# Side-chain substitutions in a nanobody against CyaY

The target is the iron-sulfur cluster assembly protein CyaY from Paraferrimonas.

Target sequence: MTDSEFHQVADDFMNRVEHAIDSNELDIDVDRSGNVMTLEFDDGGQLVLNKQEPLHELWLASKLGASHYQYRGDNKDWFDERNQITLDVVLIDMVDKLSGEALDLS

Starting nanobody, numbered sequentially rather than by an antibody scheme: QVQLQESGGGLVQAGGSLRLSCAASGRGASRYDMGWFRQAPGKEREFVAAILKLLGSTKYVDSVKGRFTISRDNSKNTVYLEMNSLKPEDTAVYYCGAFLSYFSVGTDPSEYDYWGQGTQVTVSS

Structure prediction before any mutation:
């Protein structure tokens, strides 16, 4: 995977998250700056999704923990090999735990 | 505010079985991971078992492995502790606790945000 291909699939995911937040009118403030997407919740809590270009990874972090995801071309998803779980599932669960909002990425 | 209600404690003979339940209720209760601790007379509260809601990962204290099983019914926000081959040393007040984590099972009482009132388990010889 090239750096350009990495940015394409990573940006597609971040766009999908932002669209889902807007479409569902969730009470989540979204900030995107360079490689970083920050979700800020009503109580001031944050969830950060960060592009790690040298590794071609997406990194997810919050007060509940951090995890790293590699793109799987065949599945068209982001996967945490250590924990055997997709970024979609983890992000939905963390948004629920941090804010009570139901994020729909389908 | 999450509220935890334990049930299923009682008196049982050594070698017997018992099933504890802990139902979580209140706003946000469905988000919480849950575990069991116990406190015997003259001892500190010790970790028994816990289960993560999302990943389903479990952890047990060594002394109960192979005898106790924790499980969760997400539709009821209820965890169960199936206790088999009970020994007098299992005699304690059993407490249900709730915590938020993602990847690690909470084994330290300070990690738990809410506690139940406890249910007595007494194992006679």
């Amino acid at each position: 995977m090239t750096d350009s291909e990495f940015h394409q699939v990573a940006d597609d995911f971040m766009n999908r998250v932002e669209h889902a937040i807007d479409s569902n009118e969730l009470d989540i403030d979204v900030d995107r700056s360079g490689n970083v997407m920050t979700l800020e919740f009503d109580d001031g809590g944050q969830l950060v999704l960060n592009k790690q270009e040298p590794l071609h990874e997406l990194w997810l972090a919050s007060k509940l923990g951090a995890s790293h995801y590699q793109y799987r071309g065949d599945n068209k998803d982001w996967f945490d090999e250590r924990n055997q779980i997709t970024l979609d599932v983890v992000l939905i669960d963390m948004v629920d735990k941090l804010s009570g909002e139901a994020l729909d990425l389908s | 505010q999450v509220q935890l209600q334990e049930s299923g404690g009682g008196l049982v003979q050594a070698g017997g079985s018992l099933r504890l339940s802990c139902a979580a209720s209140g706003r946000g209760a469905s988000r919480y991971d849950m575990g069991w601790f116990r406190q015997a007379p003259g001892k500190e509260r010790e970790f028994v078992a816990a289960i993560l809601k999302l990943l389903g990962s479990t952890k047990y204290v060594d002394s109960v492995k192979g005898r106790f099983t924790i499980s969760r019914d997400n539709s009821k926000n209820t965890v169960y502790l199936e206790m088999n081959s009970l020994k007098p040393e299992d005699t304690a007040v059993y407490y249900c606790g709730a915590f938020l984590s993602y990847f690690s099972v909470g084994t330290d009482p300070s990690e738990y945000d809410y506690w139940g009132q406890g249910t007595q388990v007494t194992v006679s010889s």

Every structure and effect described here comes from computational prediction, not measurement.

## The binder loops around target Lys97

The first candidate changes arginine 31 to isoleucine and leucine 100 to isoleucine, and predicted binding deteriorates relative to the starting design. Arg31, in the binder's CDR1, lies against target Asp96 and Lys97 and hydrogen-bonds to their backbone, while Leu100 in CDR3 also touches Lys97. The candidate has no reliable modelled placement. Isoleucine cannot make arginine's side-chain hydrogen bonds, but either substitution could be responsible.

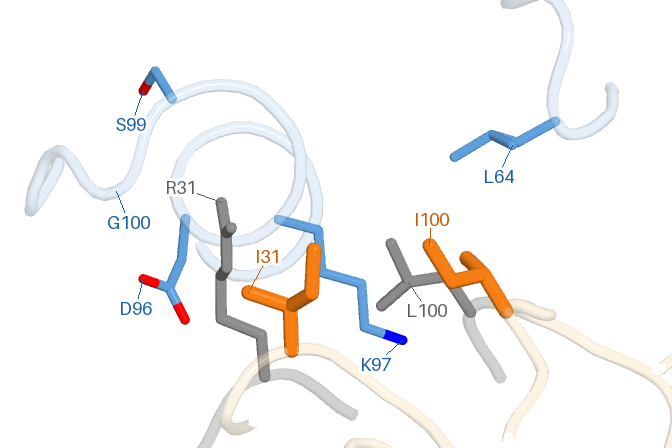
Arginine 31 to isoleucine and leucine 100 to isoleucine near target Leu64, Asp96 and Lys97, with old side chains gray, new ones orange and target residues blue. Only one of the repeated predictions is pictured each time, with dashes for its possible hydrogen bonds; some don't hold up in repeat predictions, and the text doesn't count them.

If the binder undergoes arginine 31 to glutamine alone, the complex is expected to form less readily. No dependable pose emerges. Glutamine can donate hydrogen bonds but is shorter and uncharged, so arginine's reach or charge probably matters beside target Asp96. The starting nanobody remains the working design.

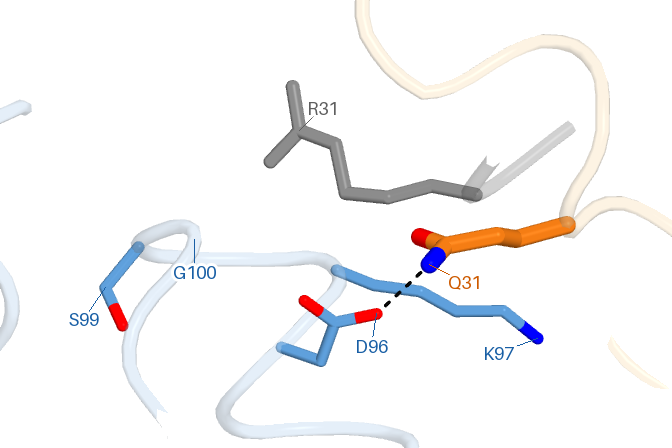
Arginine 31 to glutamine beside target Asp96, Lys97, Ser99 and Gly100.

Edited from serine 101 to glutamate, the binder is predicted to hold the target less strongly. Ser101, in CDR3, hydrogen-bonds to target Lys97 through its own backbone. Glutamate has the same backbone groups, yet the complex becomes uncertain, which suggests that a larger, charged side chain fits poorly here.

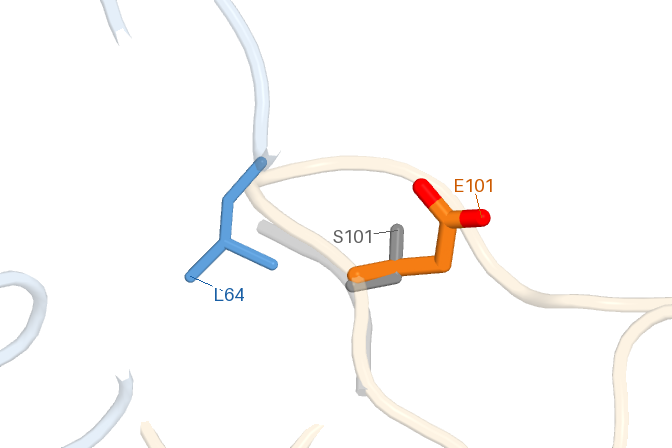
Serine 101 to glutamate, overlaid on the earlier pose, near target Leu64.

Binding after serine 101 to proline is also reduced, as far as the prediction can tell. No convincing arrangement is found. Proline's ring restricts the backbone and may pull it out of position for the bond to target Lys97.

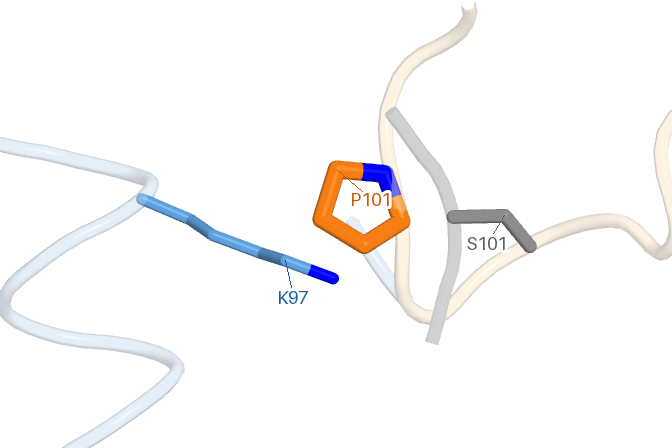
Serine 101 to proline, overlaid on the earlier pose, near target Lys97.

Aspartate 108 to serine gives a binder that is likely on par with the working design, by prediction. Neither side chain at this CDR3 position keeps steady contact with the target. Binder Leu55 picks up a contact with target Asn83 without evident benefit, and the substitution is not kept.

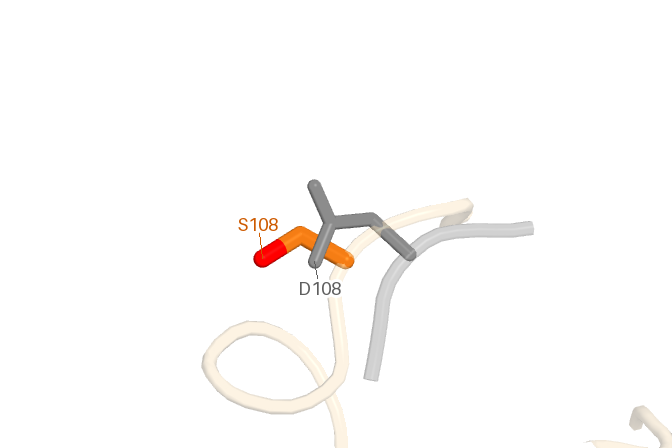
Aspartate 108 to serine, with no target residue close enough to be drawn.

Should the binder carry aspartate 33 to tyrosine, its predicted affinity falls. Asp33, in CDR1, forms a salt bridge with target Lys97. Tyrosine removes the negative charge and adds a bulky ring, and the binder no longer settles into a trustworthy pose. The lost charge pair is a plausible cause.

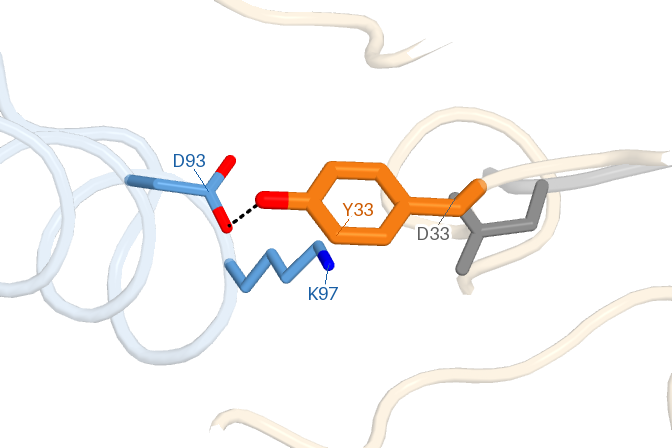
Aspartate 33 to tyrosine beside target Asp93 and Lys97.

## The target helix and neighbouring Ile85

With aspartate 33 to tryptophan and leucine 54 to isoleucine, modelled binding deteriorates. Leu54, in CDR2, rests against target Ile85 in a strand and Val89 and Asp93 in the helix. The candidate cannot be placed with confidence. Removing the salt bridge to Lys97 might suffice to explain this, so little is learned about isoleucine at 54.

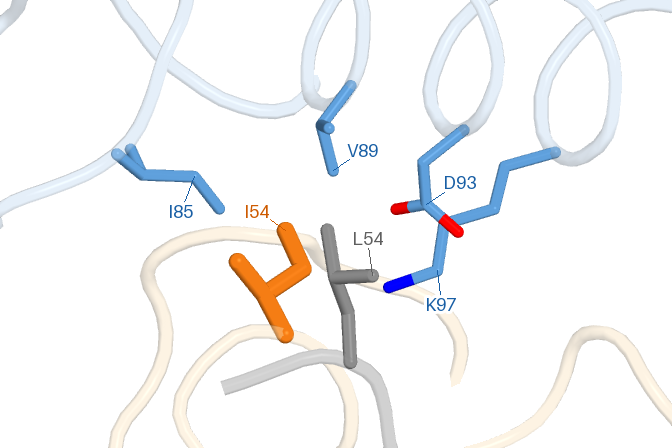
Leucine 54 to isoleucine, overlaid on the earlier pose, near target Ile85, Val89, Asp93 and Lys97.

Combining aspartate 33 to alanine with tyrosine 102 to tryptophan gives a complex predicted to form less readily. The binder's Tyr102, in CDR3, lies against the hydrophobic target residues Leu64, Val90 and Met94. Tryptophan may crowd them, while alanine cannot pair with Lys97. The resulting structure is too uncertain to separate these possibilities.

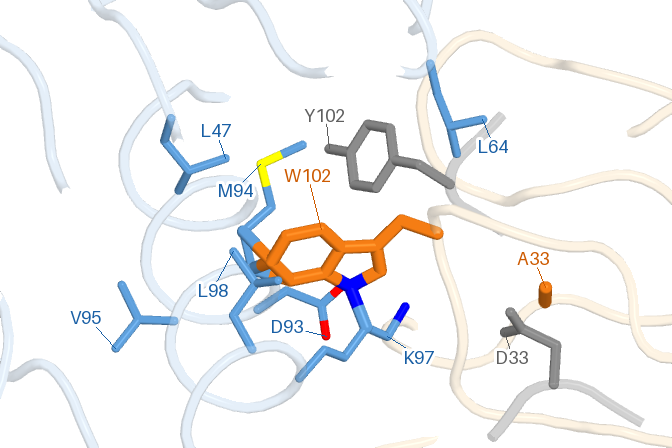
Tyrosine 102 to tryptophan and aspartate 33 to alanine near target Leu64, Asp93, Met94, Lys97 and Leu98.

Changing leucine 54 to lysine is expected to make the nanobody bind less strongly. Although target Asp93 offers a negative charge nearby, no reliable pose results. The other neighbours, Ile85 and Val89, are nonpolar and probably suit leucine better than a charged side chain.

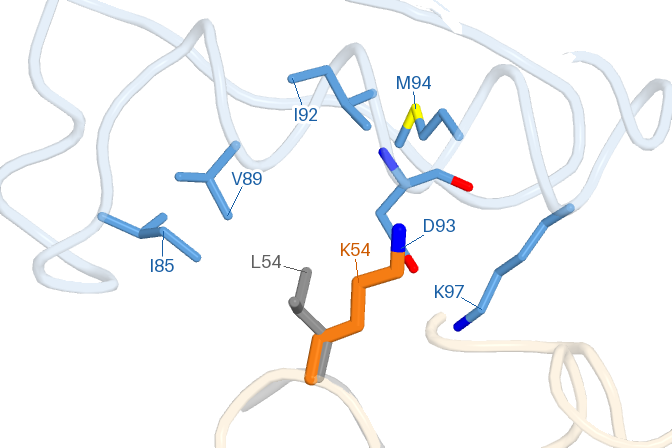
Leucine 54 to lysine, overlaid on the earlier pose, near target Ile85, Val89, Asp93 and Lys97.

After arginine 31 to aspartate and leucine 100 to glutamate, binding is tentatively predicted to be reduced. Both original residues touch target Lys97, so acids might seem suitable, yet the placement becomes doubtful. Aspartate may be repelled by target Asp96, and glutamate gives up a hydrophobic contact. The working design is still the starting sequence.

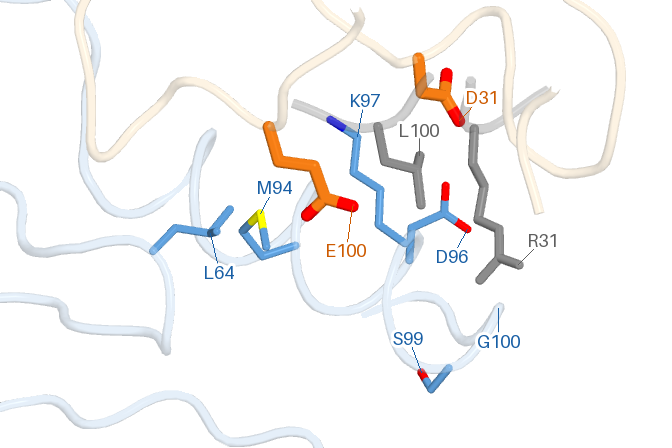
Arginine 31 to aspartate and leucine 100 to glutamate near target Met94, Asp96 and Lys97.

## CDR3 at the target strands, with CDR1 and CDR2 alongside

Phenylalanine 103 to leucine yields what is predicted to be a far better binder. Phe103, in CDR3, touches target Ala66, Ser67 and Asn83, whereas leucine keeps Asn83 and turns toward the hydrophobic Ile85 and Val90. Next to it, binder Tyr102 gains contact with target Gly65 and Ala66 and a hydrogen bond to the backbone of Leu60. The smaller side chain appears to let its neighbour settle against the strands. This candidate becomes the working design.

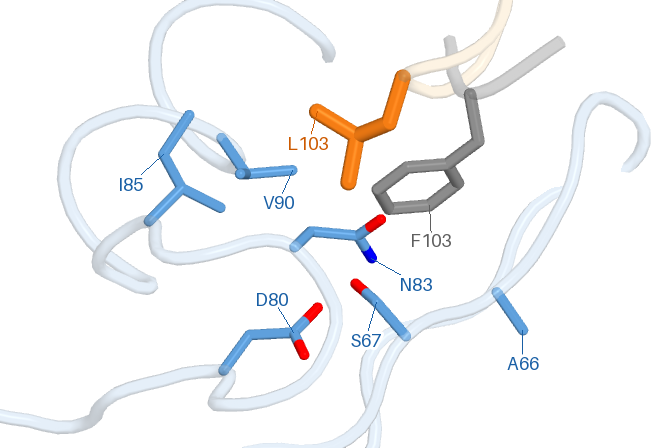
Phenylalanine 103 to leucine among target Ala66, Ser67, Asn83, Ile85 and Val90.

Should this design carry tyrosine 102 to arginine and leucine 103 to threonine, its computed affinity falls sharply. The binder adopts a different pose. Tyr102's broad contact with target Leu60, Leu64 through Ser67, Val90 and Met94 gives way to a hydrogen bond from arginine to the Lys97 backbone. Thr103 only grazes target Gly45, Lys63 and Leu64. Together, the more polar residues seem unable to hold this largely nonpolar patch.

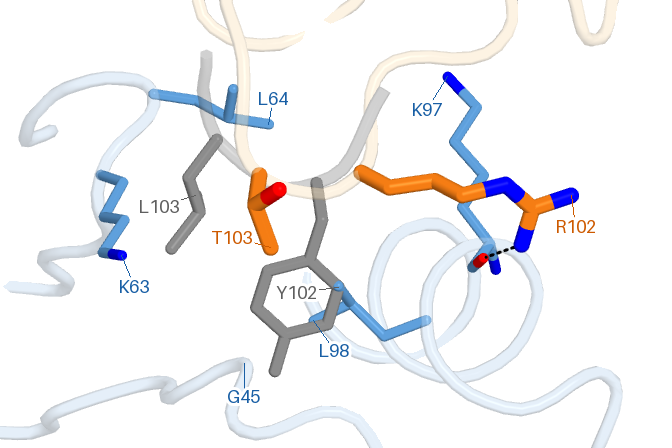
Tyrosine 102 to arginine and leucine 103 to threonine, with the old binder overlaid on the new pose, near target Gly45, Lys63, Leu64 and Lys97.

With arginine 31 to aspartate and leucine 103 to histidine, predicted binding deteriorates greatly. No credible pose remains. Aspartate again replaces the arginine beside target Asp96, and histidine puts a polar ring where leucine meets Ile85 and Val90. Either could contribute.

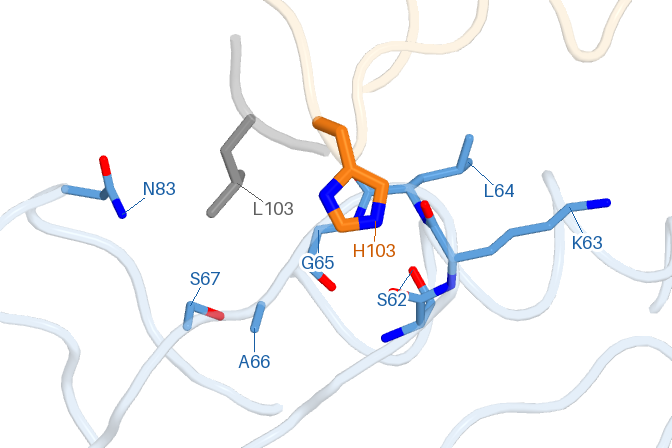
Leucine 103 to histidine, overlaid on the earlier pose, near target Leu64, Ala66, Ser67 and Asn83.

If the binder undergoes leucine 54 to methionine and leucine 103 to glycine, the complex is expected to form far less readily. Both leucines touch target Ile85, and without them the arrangement is unresolved. Methionine stays hydrophobic, whereas glycine removes a side chain and loosens the loop. Glycine is therefore the likelier culprit, though it is not tested alone.

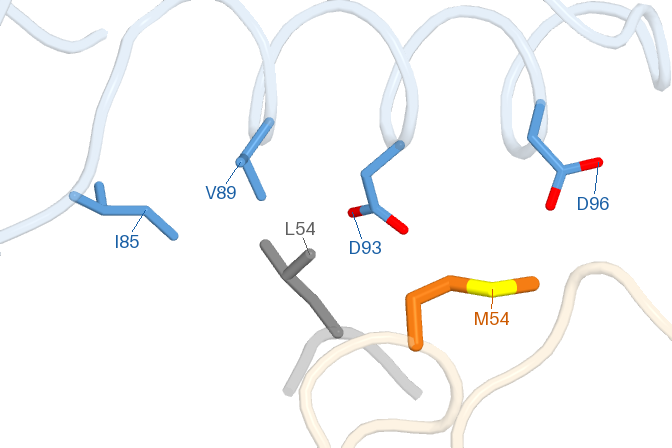
Leucine 54 to methionine, overlaid on the earlier pose, near target Ile85, Val89 and Asp93.

Edited by aspartate 33 to serine and leucine 55 to isoleucine, the nanobody is predicted to bind much less strongly. The modelled position is again unreliable. Serine cannot form the salt bridge with target Lys97, and isoleucine reshapes the CDR2 contact with Ile85. The outcome fits a need for negative charge at 33, without clearing isoleucine of a part in it.

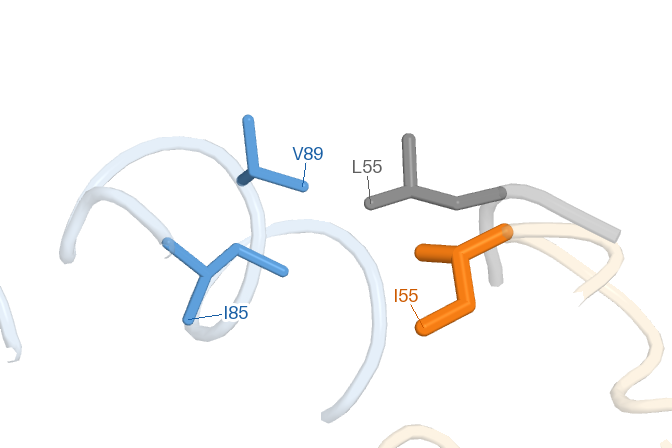
Leucine 55 to isoleucine, overlaid on the earlier pose, near target Ile85 and Val89.

## CDR3 at the target's Leu64 loop

Binding after tyrosine 32 to aspartate and tyrosine 102 to leucine is improved, so far as the prediction shows. Position 32, in CDR1, has no steady target contact before or after. Leu102 gives up tyrosine's hydrogen bonds to target Leu60 and Ser67 but still touches both, along with Val90 and Met94. It also reaches Ala61 and Ser62 and forms a backbone-to-backbone hydrogen bond with Leu64.

Elsewhere, binder Arg31 gains a salt bridge with target Asp96, Leu54 shifts from Val89 to Val90, Leu55 shifts from Ile85 to Asn83, and Leu103 leaves Ile85. Leucine at 102 plausibly lets CDR3 sit closer, although Asp32 may act indirectly. Both substitutions enter the working design.

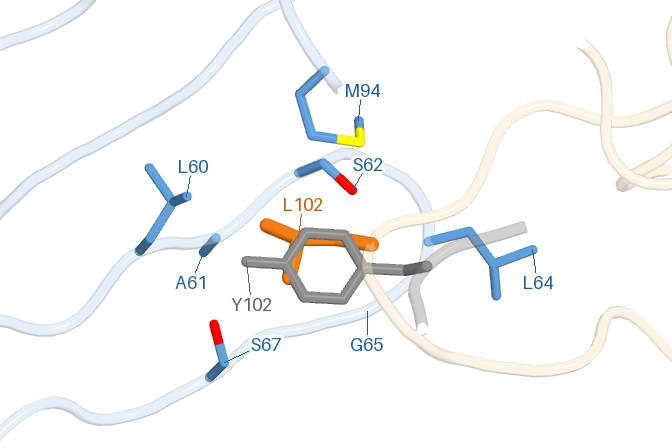
Tyrosine 102 to leucine among target Leu60, Ala61, Ser62, Leu64, Ser67 and Met94.

Leucine 100 to valine with serine 104 to tyrosine makes a likely better binder than the working design, by computation. Val100 keeps the contact with target Lys97 and adds Leu98. Tyr104, also in CDR3, keeps serine's contact with target Leu64 and extends to Gly65. Binder Lys53 gains a salt bridge with target Asp93, Leu55 returns from Asn83 to Ile85, and binder Phe99 loses contact with Leu64. A compact residue at the helix and a broad ring over the loop may fit better together, but neither can be credited alone. Both are carried forward.

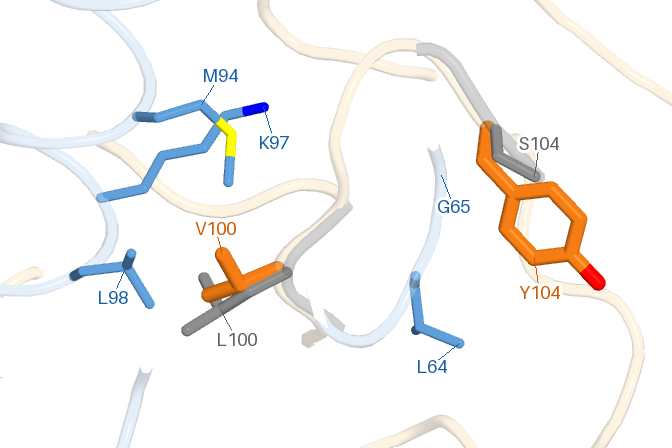
Leucine 100 to valine and serine 104 to tyrosine near target Leu64, Gly65, Lys97 and Leu98.

Should the binder carry leucine 102 to phenylalanine, its predicted affinity drops steeply. The ring touches most of the same target residues, exchanging Ser62 for Ser67, but the backbone hydrogen bond with Leu64 disappears. So do binder Lys53's salt bridge to Asp93 and Tyr104's contact with Gly65. Tyrosine at 102 also lacks that backbone bond, suggesting that an aromatic ring holds the loop out of position. Leucine stays.

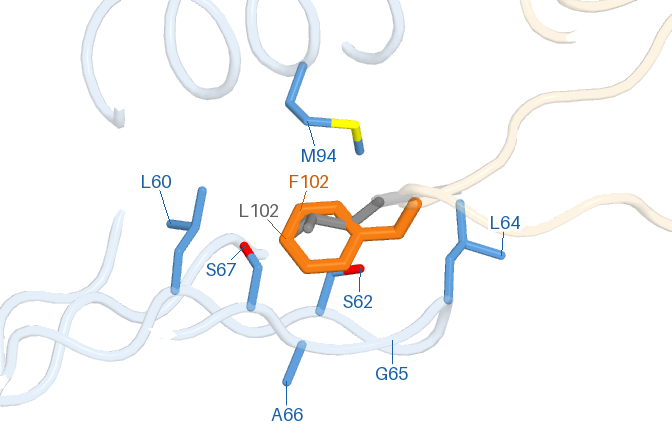
Leucine 102 to phenylalanine among target Leu60, Ser62, Leu64, Ala66, Ser67 and Met94.

## The interface as a whole

The best design carries tyrosine 32 to aspartate, leucine 100 to valine, tyrosine 102 to leucine, phenylalanine 103 to leucine and serine 104 to tyrosine. It is predicted to bind far better than the start, with a confidently modelled interface.

Final sequence: QVQLQESGGGLVQAGGSLRLSCAASGRGASRDDMGWFRQAPGKEREFVAAILKLLGSTKYVDSVKGRFTISRDNSKNTVYLEMNSLKPEDTAVYYCGAFVSLLYVGTDPSEYDYWGQGTQVTVSS

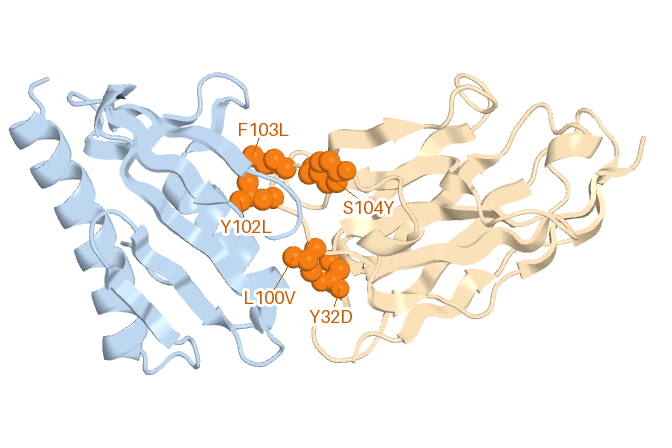
The whole final complex, with the target pale blue, the binder pale orange and side chains that differ from the start as orange spheres.

Along the target helix, the predictions favor complementary charges. Binder Asp33 pairs with Lys97, Lys53 pairs with Asp93 and Asp96, and Arg31 hydrogen-bonds to the Asp96 backbone. Every candidate that replaces Arg31 or Asp33 fares worse. Nearby, Val100 meets target Lys97 and Leu98, and the small Ser101 bonds to Lys97 through its backbone.

On the nonpolar surface, the predictions favor leucine over aromatic rings at binder positions 102 and 103. Leu102 lies between the target's strands and helix, touching Leu60, Ala66, Val90 and Met94 while bonding to the Leu64 backbone, and Leu103 sits beside Asn83. Binder Leu54 and Leu55 cover target Ile85. A ring is accommodated at 104, over target Leu64 and Gly65, though its benefit is seen only together with Val100.

The predictions argue against lysine at binder position 54, glutamate or proline at 101, and phenylalanine at 102 or 103. With less certainty, since they appear only in paired substitutions, they also disfavor glutamate at 100, arginine or tryptophan at 102, and polar residues or glycine at 103.